# Designing a minibinder against formamidopyrimidine-DNA glycosylase

A phenylalanine on a target loop offers an oily landing spot in a site otherwise rich in arginines. It belongs to formamidopyrimidine-DNA glycosylase, a DNA repair enzyme, here from Actinomycetota. Our binder is a 94-residue miniprotein. Every structure and outcome below is computed, and none has been measured in the lab.

Target sequence: MPELPEVETTRRFLVPALEGRTITAVSIRRLRMVRRQARPGDFADRVIGCRIEQIDRHGKFLLAKLSTDVTWVTHLGMSGSVRLAVAGDPEDPHTNVVIRLDDATECRMVDPRTFGFVAAFLPDEMAAGSLAGLGPDALDDLPTTAVLRARMEGRAVPIKPLLLDQAFLAGLGNIYADEVLFRSGIAPSRRAGSLERDEVKRLRGAIRPILEAGLRHGGTSLDDLAYLLPDGRAGDYLSRLMVYGREDRPCRRCGTPIRRAVLRQRSTFWCPECQA

Starting binder: MSREERIEELEQEFLDDLDALVRSGGDRRAFERARRSLYRLADALSEEEQDEEVENMFDFFESTAHFPFIPNPKYNEVDIFRELIRAVRRARRR

Predicted starting complex, target first:
């Protein structure tokens, strides 16, 4: 499943290709991709003819502001990616949505499972709580140590499930939550309210470096290659992971075998020597 | 009640709660109810520590369910989750 680094990498590819362009046509090949619209035709009707003013991100959502104040929202689901192409180029398998621009560039939503979606929301629909339930963005709006600590105080939930809660902090998933906890030296099973101030400071301090490392390498493409960059290349961060997916392999820092357990229905990987 | 009958009841509870969440347009109380019923279903489905598809259900729910559900009479998240639950149950019957 794409996490913040994969979505932000996608955003950064889309900015030079899409910003300032006018959408000229839309093809919806799988109607399930527009399921967050009241009517399947609403997406195309609301975006065709609009200029793309700015492409933003919050957590795992792409947010394109259009010239009409409509917001084009994209979520990649579990297996989705965005491909940039020229009209007429051969399509990738499972191309479900095609958005054509005024220079014949196409922005294509590739999603074998159709769990992602596109939606075109009016300002009132956006304001009605679209982002209101999401926590602050883990990269661009990371709370201070004091705020994070206050929000953790008294909470019995283990820290890893809390980091995955998009209402607490938006953008971390299984991969980058485990990597953050490893870098911070914190065991994933620690109760959130048990973290001392210096531990919360280390946790906070680990988030940006881990997310930026993912970004520098174009995100993490797993072996199934479900996530790809918009130019079709695989992200290169998989080989640099310290704990995620490395059960029984030696910790890259201390040599201790990496442990795996399920915490609140999530596979969790950690080094029992480096993390307490 | 048999384990399969219990799972069928928990599945229906979750799908009903998810349907209510979708119909409400993303009401916060409906979200929390659906999350709790998903935990109960997932616990019943996960006899072993190794269940990638159950993890995927949680990740997808948490990732997408905070965004508003504008009701669509033909397509919604209930159908996706029904597919996921069926896939998990088929794998476990082996």
């Amino acid at each position: 499943m794409p996490e913040l680094p994969e979505v932000e990498t996608t955003r950064r590819f889309l900015v030079p290709a899409l910003e300032g362009r006018t959408i000229t046509a839309v093809s919806i090949r799988r109607l399930r991709m527009v399921r967050r619209q009241a009517r399947p035709g609403d997406f195309a009707d609301r975006v065709i003819g609009c200029r793309i003013e700015q492409i933003d991100r919050h957590g795992k959502f792409l947010l394109a502001k259009l010239s009409t104040d409509v917001t084009w929202v994209t979520h990649l689901g579990m297996s989705g990616s965005v491909r940039l192409a020229v009209a007429g180029d051969p399509e990738d398998p499972h191309t479900n949505v095609v958005i054509r621009l005024d220079d014949a560039t196409e922005c294509r939503m590739v999603d074998p499972r159709t769990f992602g979606f596109v939606a075109a929301f009016l300002p009132d629909e956006m304001a009605a709580g679209s982002l209101a339930g999401l926590g602050p963005d883990a990269l661009d709006d990371l709370p201070t140590t004091a705020v994070l600590r206050a929000r953790m105080e008294g909470r019995a939930v283990p820290i890893k499930p809390l980091l995955l809660d998009q209402a607490f902090l938006a953008g971390l998933g299984n991969i980058y939550a485990d990597e953050v906890l490893f870098r911070s030296g914190i065991a994933p099973s620690r109760r959130a309210g048990s973290l001392e101030r210096d531990e919360v400071k280390r946790l906070r301090g680990a988030i940006r470096p881990i997310l930026e490392a993912g970004l520098r390498h174009g995100g993490t493409s797993l072996d199934d290659l479900a996530y790809l960059l918009p130019d079709g290349r695989a992200g290169d961060y998989l080989s640099r992971l310290m704990v995620y997916g490395r059960e029984d392999r030696p910790c890259r820092r201390c040599g201790t075998p990496i442990r795996r357990a399920v915490l609140r229905q999530r596979s969790t990987f950690w080094c029992p020597e480096c993390q307490a | 009640m048999s384990r399969e009958e219990r799972i069928e009841e928990l599945e229906q509870e979750f799908l009903d709660d998810l349907d209510a969440l979708v119909r409400s347009g993303g009401d916060r109380r409906a979200f929390e109810r659906a999350r709790r019923s998903l935990y109960r279903l997932a616990d019943a489905l996960s006899e072993e520590e190794q269940d990638e598809e159950v993890e995927n259900m949680f990740d997808f729910f948490e990732s997408t369910a905070h965004f508003p559900f504008i009701p669509n009479p033909k397509y919604n998240e209930v159908d996706i989750f029904r597919e996921l639950i069926r896939a998990v149950r088929r794998a476990r019957r082996r």

That phenylalanine is the target's F115, and the binder's F60, I80 and L84 gather around it. To one side, binder helices 2 and 3 meet the target's Q265, R266 and S267. To the other, the loop after helix 3 and the beginning of helix 4 meet the target's R32, R35 and R36. Each design adds mutations to the parent sequence, meaning the best one so far.

Design 1. E55M+E77I+E83A is expected to reduce affinity sharply. In the parent, the binder's E55 on helix 3 hydrogen-bonds to the target's S267, while E77 and E83 on helix 4 form salt bridges with the target's R35, R36 and R32. The mutant cannot be placed reliably, so its contacts are unknown. Removing three acids from such a basic surface is a plausible cause, though their separate costs are unclear.

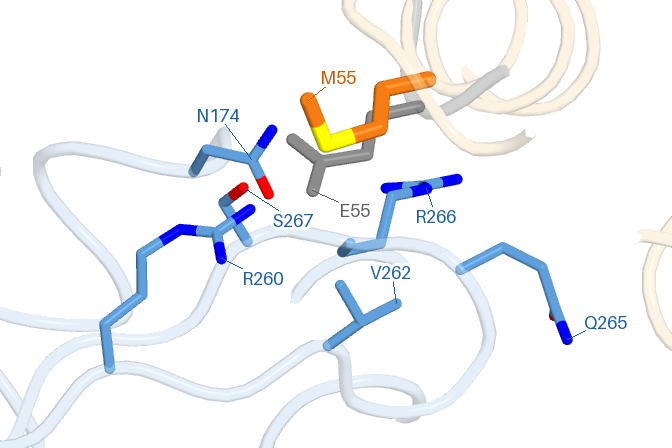
E55M near the target's R266 and S267, with the old side chain in gray, the new one in orange and target residues in blue. Here and below, any dashes link polar atoms that lie close in one sampled model; some don't hold up in repeat predictions, and the text doesn't count them.

Design 2. With E53R+V54I+E62I, all on helix 3, the binder is predicted to bind much more weakly, and again its position is uncertain. E62I removes an acid lying close to the target's D165, which might help, and V54 only grazes the target's Q265. But E53R puts a positive charge where there was a salt bridge to the target's R113, making it a reasonable suspect.

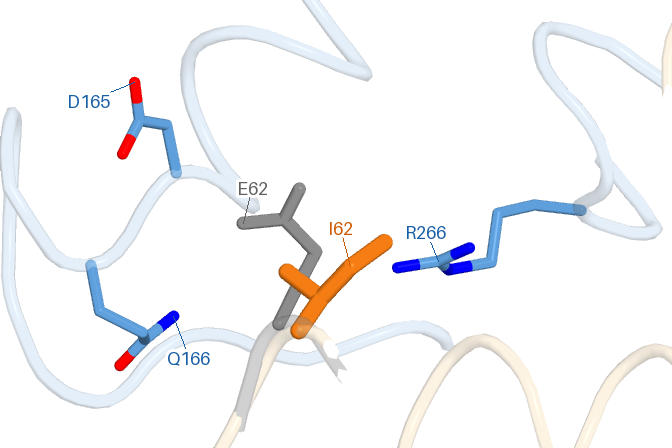
E62I beside the target's D165, Q166 and R266.

Design 3. S63D+H66G+F67M is expected to enhance affinity, and becomes the parent sequence. On helix 3, the binder's D63 keeps serine's hydrogen bond to the target's H75 and adds a salt bridge to its K60. In the binder loop, G66 gives up histidine's contacts with the target's L134 and A167. M67 occupies the same hydrophobic pocket as F67, touching the target's F61 and F117 but fewer residues overall. The new charge pair or a more adaptable loop could be responsible.

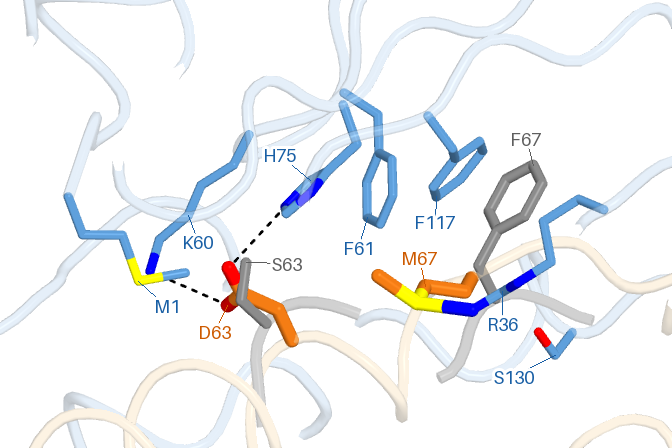
F67M and S63D among the target's K60, F61, H75 and F117.

Design 4. F58Y+I80W is predicted to bind more weakly. The binder's Y58 lies against the target's Q265 and R266, just as phenylalanine does. On helix 4, W80 keeps the target's R32 and F115 as neighbors but loses its R35. Tryptophan may be too bulky here, although either mutation could carry the cost.

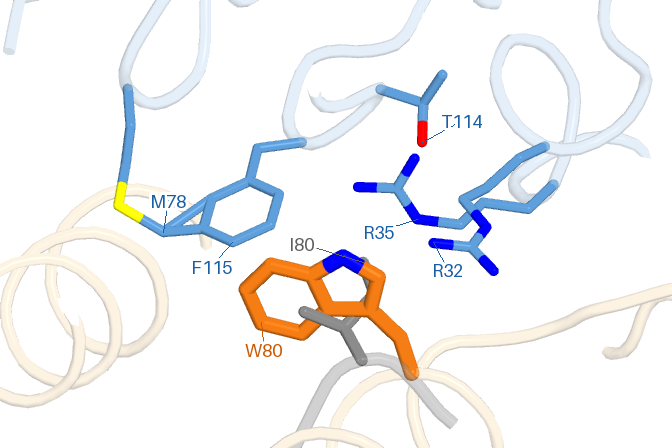
I80W with the target's R32, R35 and F115.

Design 5. E55S+D63L+E77W is expected to reduce affinity greatly. The binder's S55 still reaches the backbone of the target's S267, but not its side chain. L63 rests against the target's F61 and H75, losing both the hydrogen bond to H75 and the salt bridge to K60. W77 touches the target's R35 but cannot replace the salt bridges to R35 and R36. Nonpolar contact seems a poor substitute for these polar pairings.

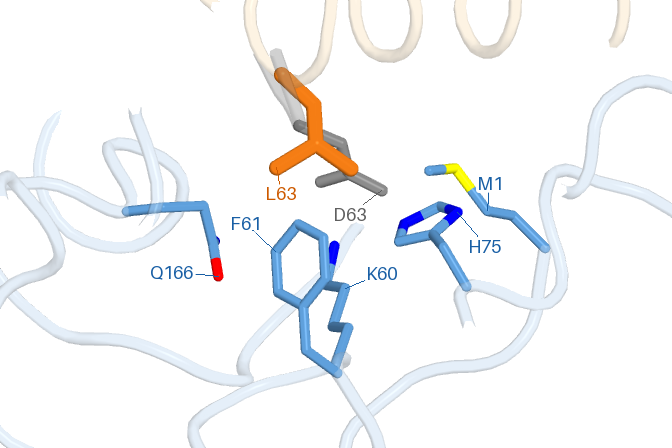
D63L next to the target's K60, F61 and H75.

Design 6. F60L, on its own, is predicted to bind more tightly and is carried forward. The parent's phenylalanine on helix 3 touches the target's M78 and F115, whereas leucine touches only F115. The contacts do not explain the gain, though a smaller hydrophobic side chain may let the helix settle more comfortably.

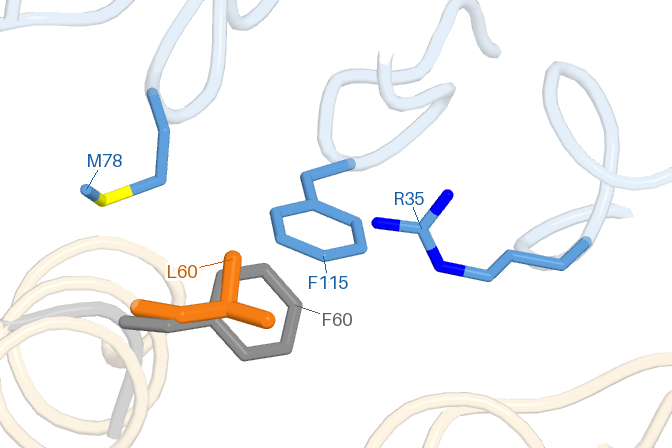
F60L beside the target's M78 and F115.

Design 7. For F58W+I70N, the prediction is weaker binding. The binder's W58 stays against the target's R266 but loses the backbone hydrogen bond to it, along with the contact to Q265. In the binder loop, N70 touches the target's R36 and A38, leaving the F121 and E125 that isoleucine covers. Asparagine probably suits that partly oily patch poorly, and both designs that enlarge F58 are predicted to lose affinity.

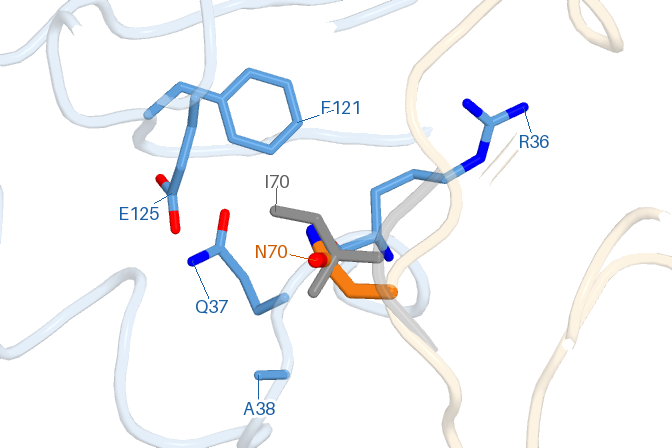
I70N near the target's R36, A38, F121 and E125.

Design 8. R28H+A42Y+E55K is expected to reduce affinity by a wide margin. On binder helix 2, position 28 has little target contact with either residue, and Y42 gains a hydrogen bond to the backbone of the target's Q265, while the binder's Y39 and S46 lose hold of that residue. K55 gives up the hydrogen bonds to the target's S267 and brings a positive charge near its R260. Methionine, serine and lysine at 55 all appear in much weaker predictions, which argues for glutamate, though none is tested alone.

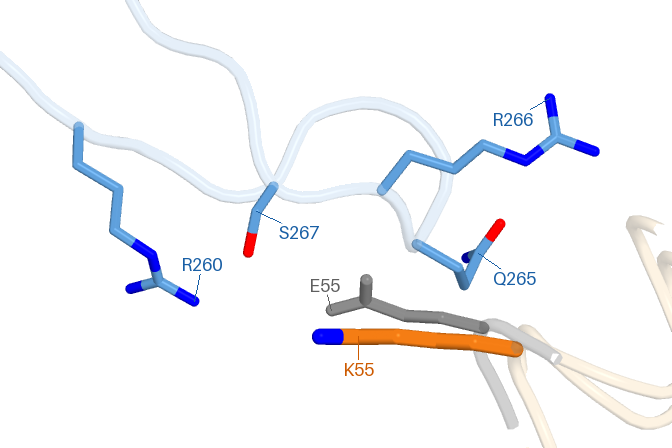
E55K with the target's R260, R266 and S267.

Design 9. The V54T+E83N design is predicted to bind more weakly. The binder's T54 makes fuller contact with the target's Q265 than valine does. On helix 4, however, the shorter, neutral N83 hardly reaches the target's R32. The lost salt bridge is the likelier explanation.

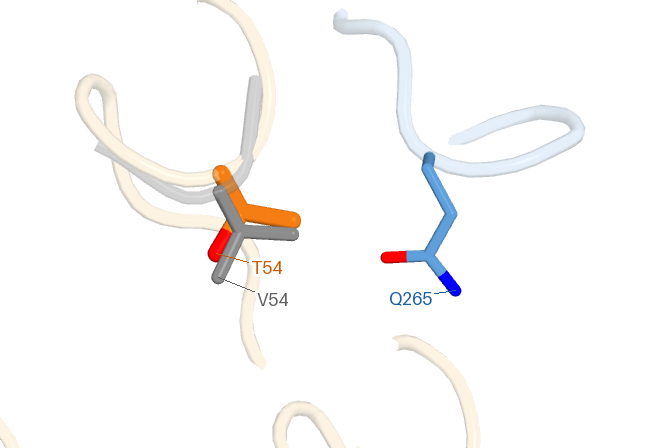
V54T beside the target's Q265.

Design 10. M67E+N72E, both in the binder loop, is expected to reduce affinity severely. In this parent, M67 nestles among the target's F61, V73, F117, F121 and L131. Glutamate leaves that pocket and hydrogen-bonds to the target's S130, as might be expected of a charge avoiding burial. E72 also drifts away, losing asparagine's hydrogen bonds to the backbone of the target's V34 and Q37. An arginine-rich surface apparently does not welcome acids everywhere.

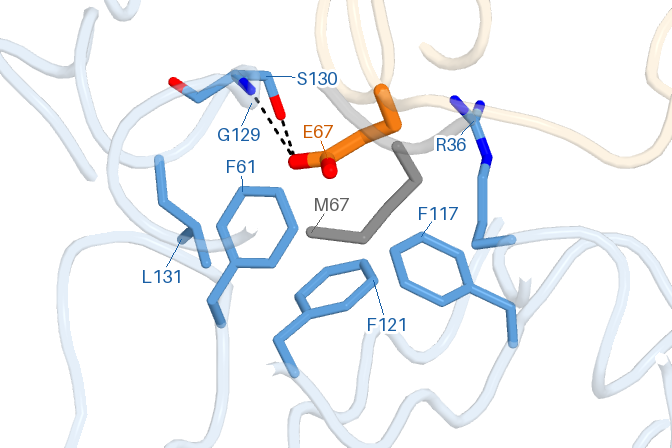
M67E, with the old binder laid onto the new pose, near the target's F61, F117, F121 and S130.

Design 11. Q50R+M57F leaves predicted affinity about the same, so the parent sequence stays. On helix 3, the binder's F57 reaches the target's M78 and F115, where methionine makes no lasting contact. In the preceding loop, R50 touches the target's Q265 but loses glutamine's hydrogen bonds to it. The gain and loss may cancel.

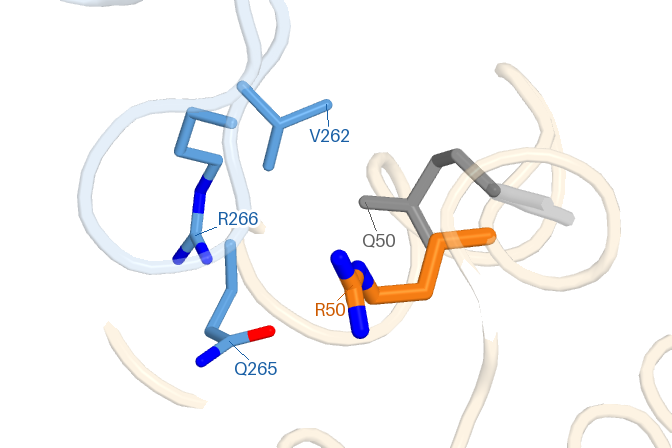
Q50R near the target's V262, Q265 and R266.

Design 12. D59A+F69H is expected to reduce affinity. On helix 3, the binder's A59 still touches the target's M1 and M78 but cannot form the salt bridge to its R266. The binder's D43, S46 and Q50 also lose hydrogen bonds to the target's Q265. H69 lies against the target's R36 much as phenylalanine does, so the missing acid looks like the larger change.

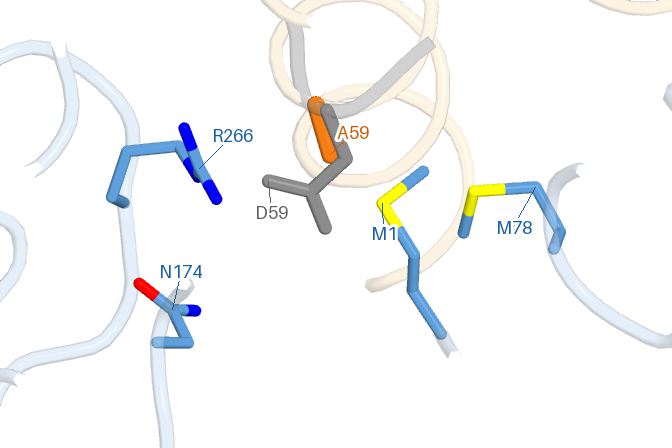
D59A among the target's M1, M78 and R266.

Design 13. D63S+N76T is predicted to bind more tightly and becomes the parent sequence. Restoring the binder's S63 sacrifices the salt bridge to the target's K60, but brings contact with its M1 and a hydrogen bond from the binder backbone to H75. The binder's L60 now reaches the target's M1 and M78 too. Loop position 76 only brushes the target's R35, before and after. Helix 3 may sit better with serine, though T76 could contribute, and the salt bridge from design 3 appears dispensable.

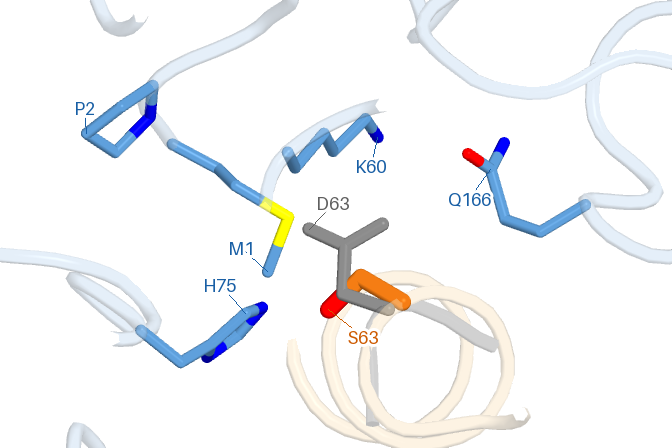
D63S with the target's M1, K60 and H75.

Design 14. With S63I+K74P, much weaker binding is predicted. The binder's I63 touches the target's M1 and H75 but loses the backbone hydrogen bond, and the binder's D59 and L60 shed contacts as well. P74 gives up a faint contact with the target's L31 and may distort the binder loop. Together with D63L, this suggests that position 63 prefers a small polar residue to a branched hydrophobic one.

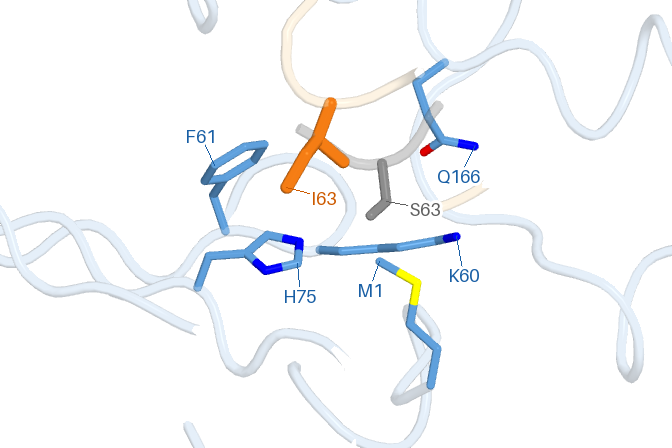
S63I beside the target's M1, K60 and H75.

Design 15. I70L+P71E is expected to reduce affinity. The binder's L70 keeps its contacts with the target's A38, F121 and E125 and adds a backbone hydrogen bond to R36, while position 71 remains peripheral. These local contacts do not account for the decline. Losing proline may loosen the loop, and farther away the binder's S63 loses its hydrogen bond to the target's H75.

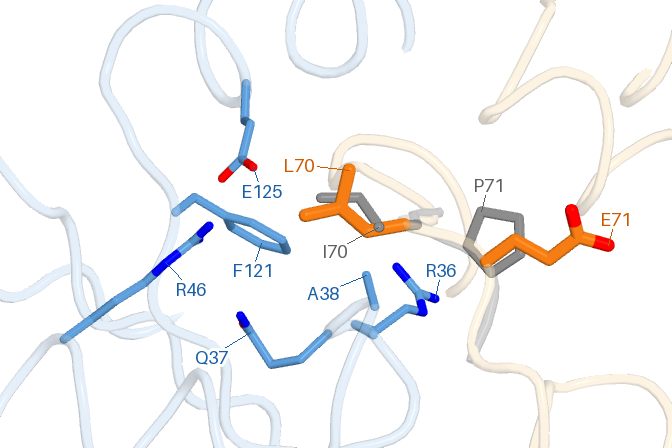
I70L and P71E near the target's R36, A38, F121 and E125.

The best sequence is design 13, which is predicted to bind far more tightly than the starting binder, with a confidently modelled interface. It carries F60L+H66G+F67M+N76T, and position 63 is back to serine.

Final binder: MSREERIEELEQEFLDDLDALVRSGGDRRAFERARRSLYRLADALSEEEQDEEVENMFDLFESTAGMPFIPNPKYTEVDIFRELIRAVRRARRR

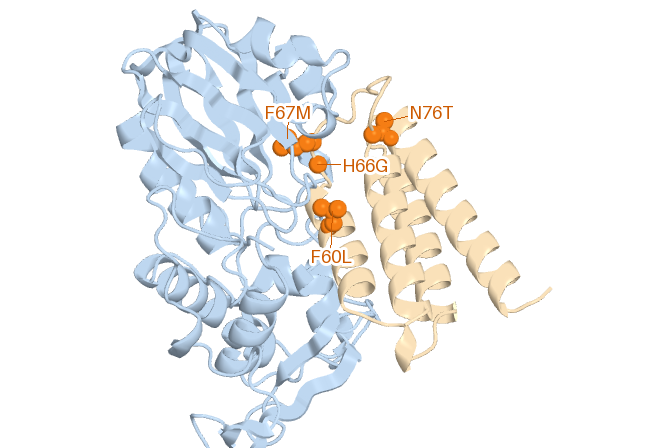
The final complex, with the target in pale blue, the binder in pale orange and side chains that differ from the start as orange spheres.

So what does this target want? The predictions favor acids placed opposite its arginines: the binder's E53 with the target's R113, D59 with R266, E77 with R35 and R36, and E83 with R32. They also favor hydrogen bonds from the binder's E55 to the target's S267, and from N72 to the backbone of the target's Q37.

Between these polar anchors, the predictions favor hydrophobic side chains of moderate size. The binder's L60, I80 and L84 surround the target's F115, M67 fills the pocket at the target's F61, and I70 covers the target's F121. Binder position 58 does best as phenylalanine against the target's R266, and position 63 as a small polar residue beside the target's H75.

The changes to avoid, by the same predictions, are neutralizing or reversing the anchoring acids, putting a charge at 67, using branched hydrophobic residues at 63, and enlarging 58 or 80. Only F60L is tested alone, so the other preferences are inferred from mutations made together.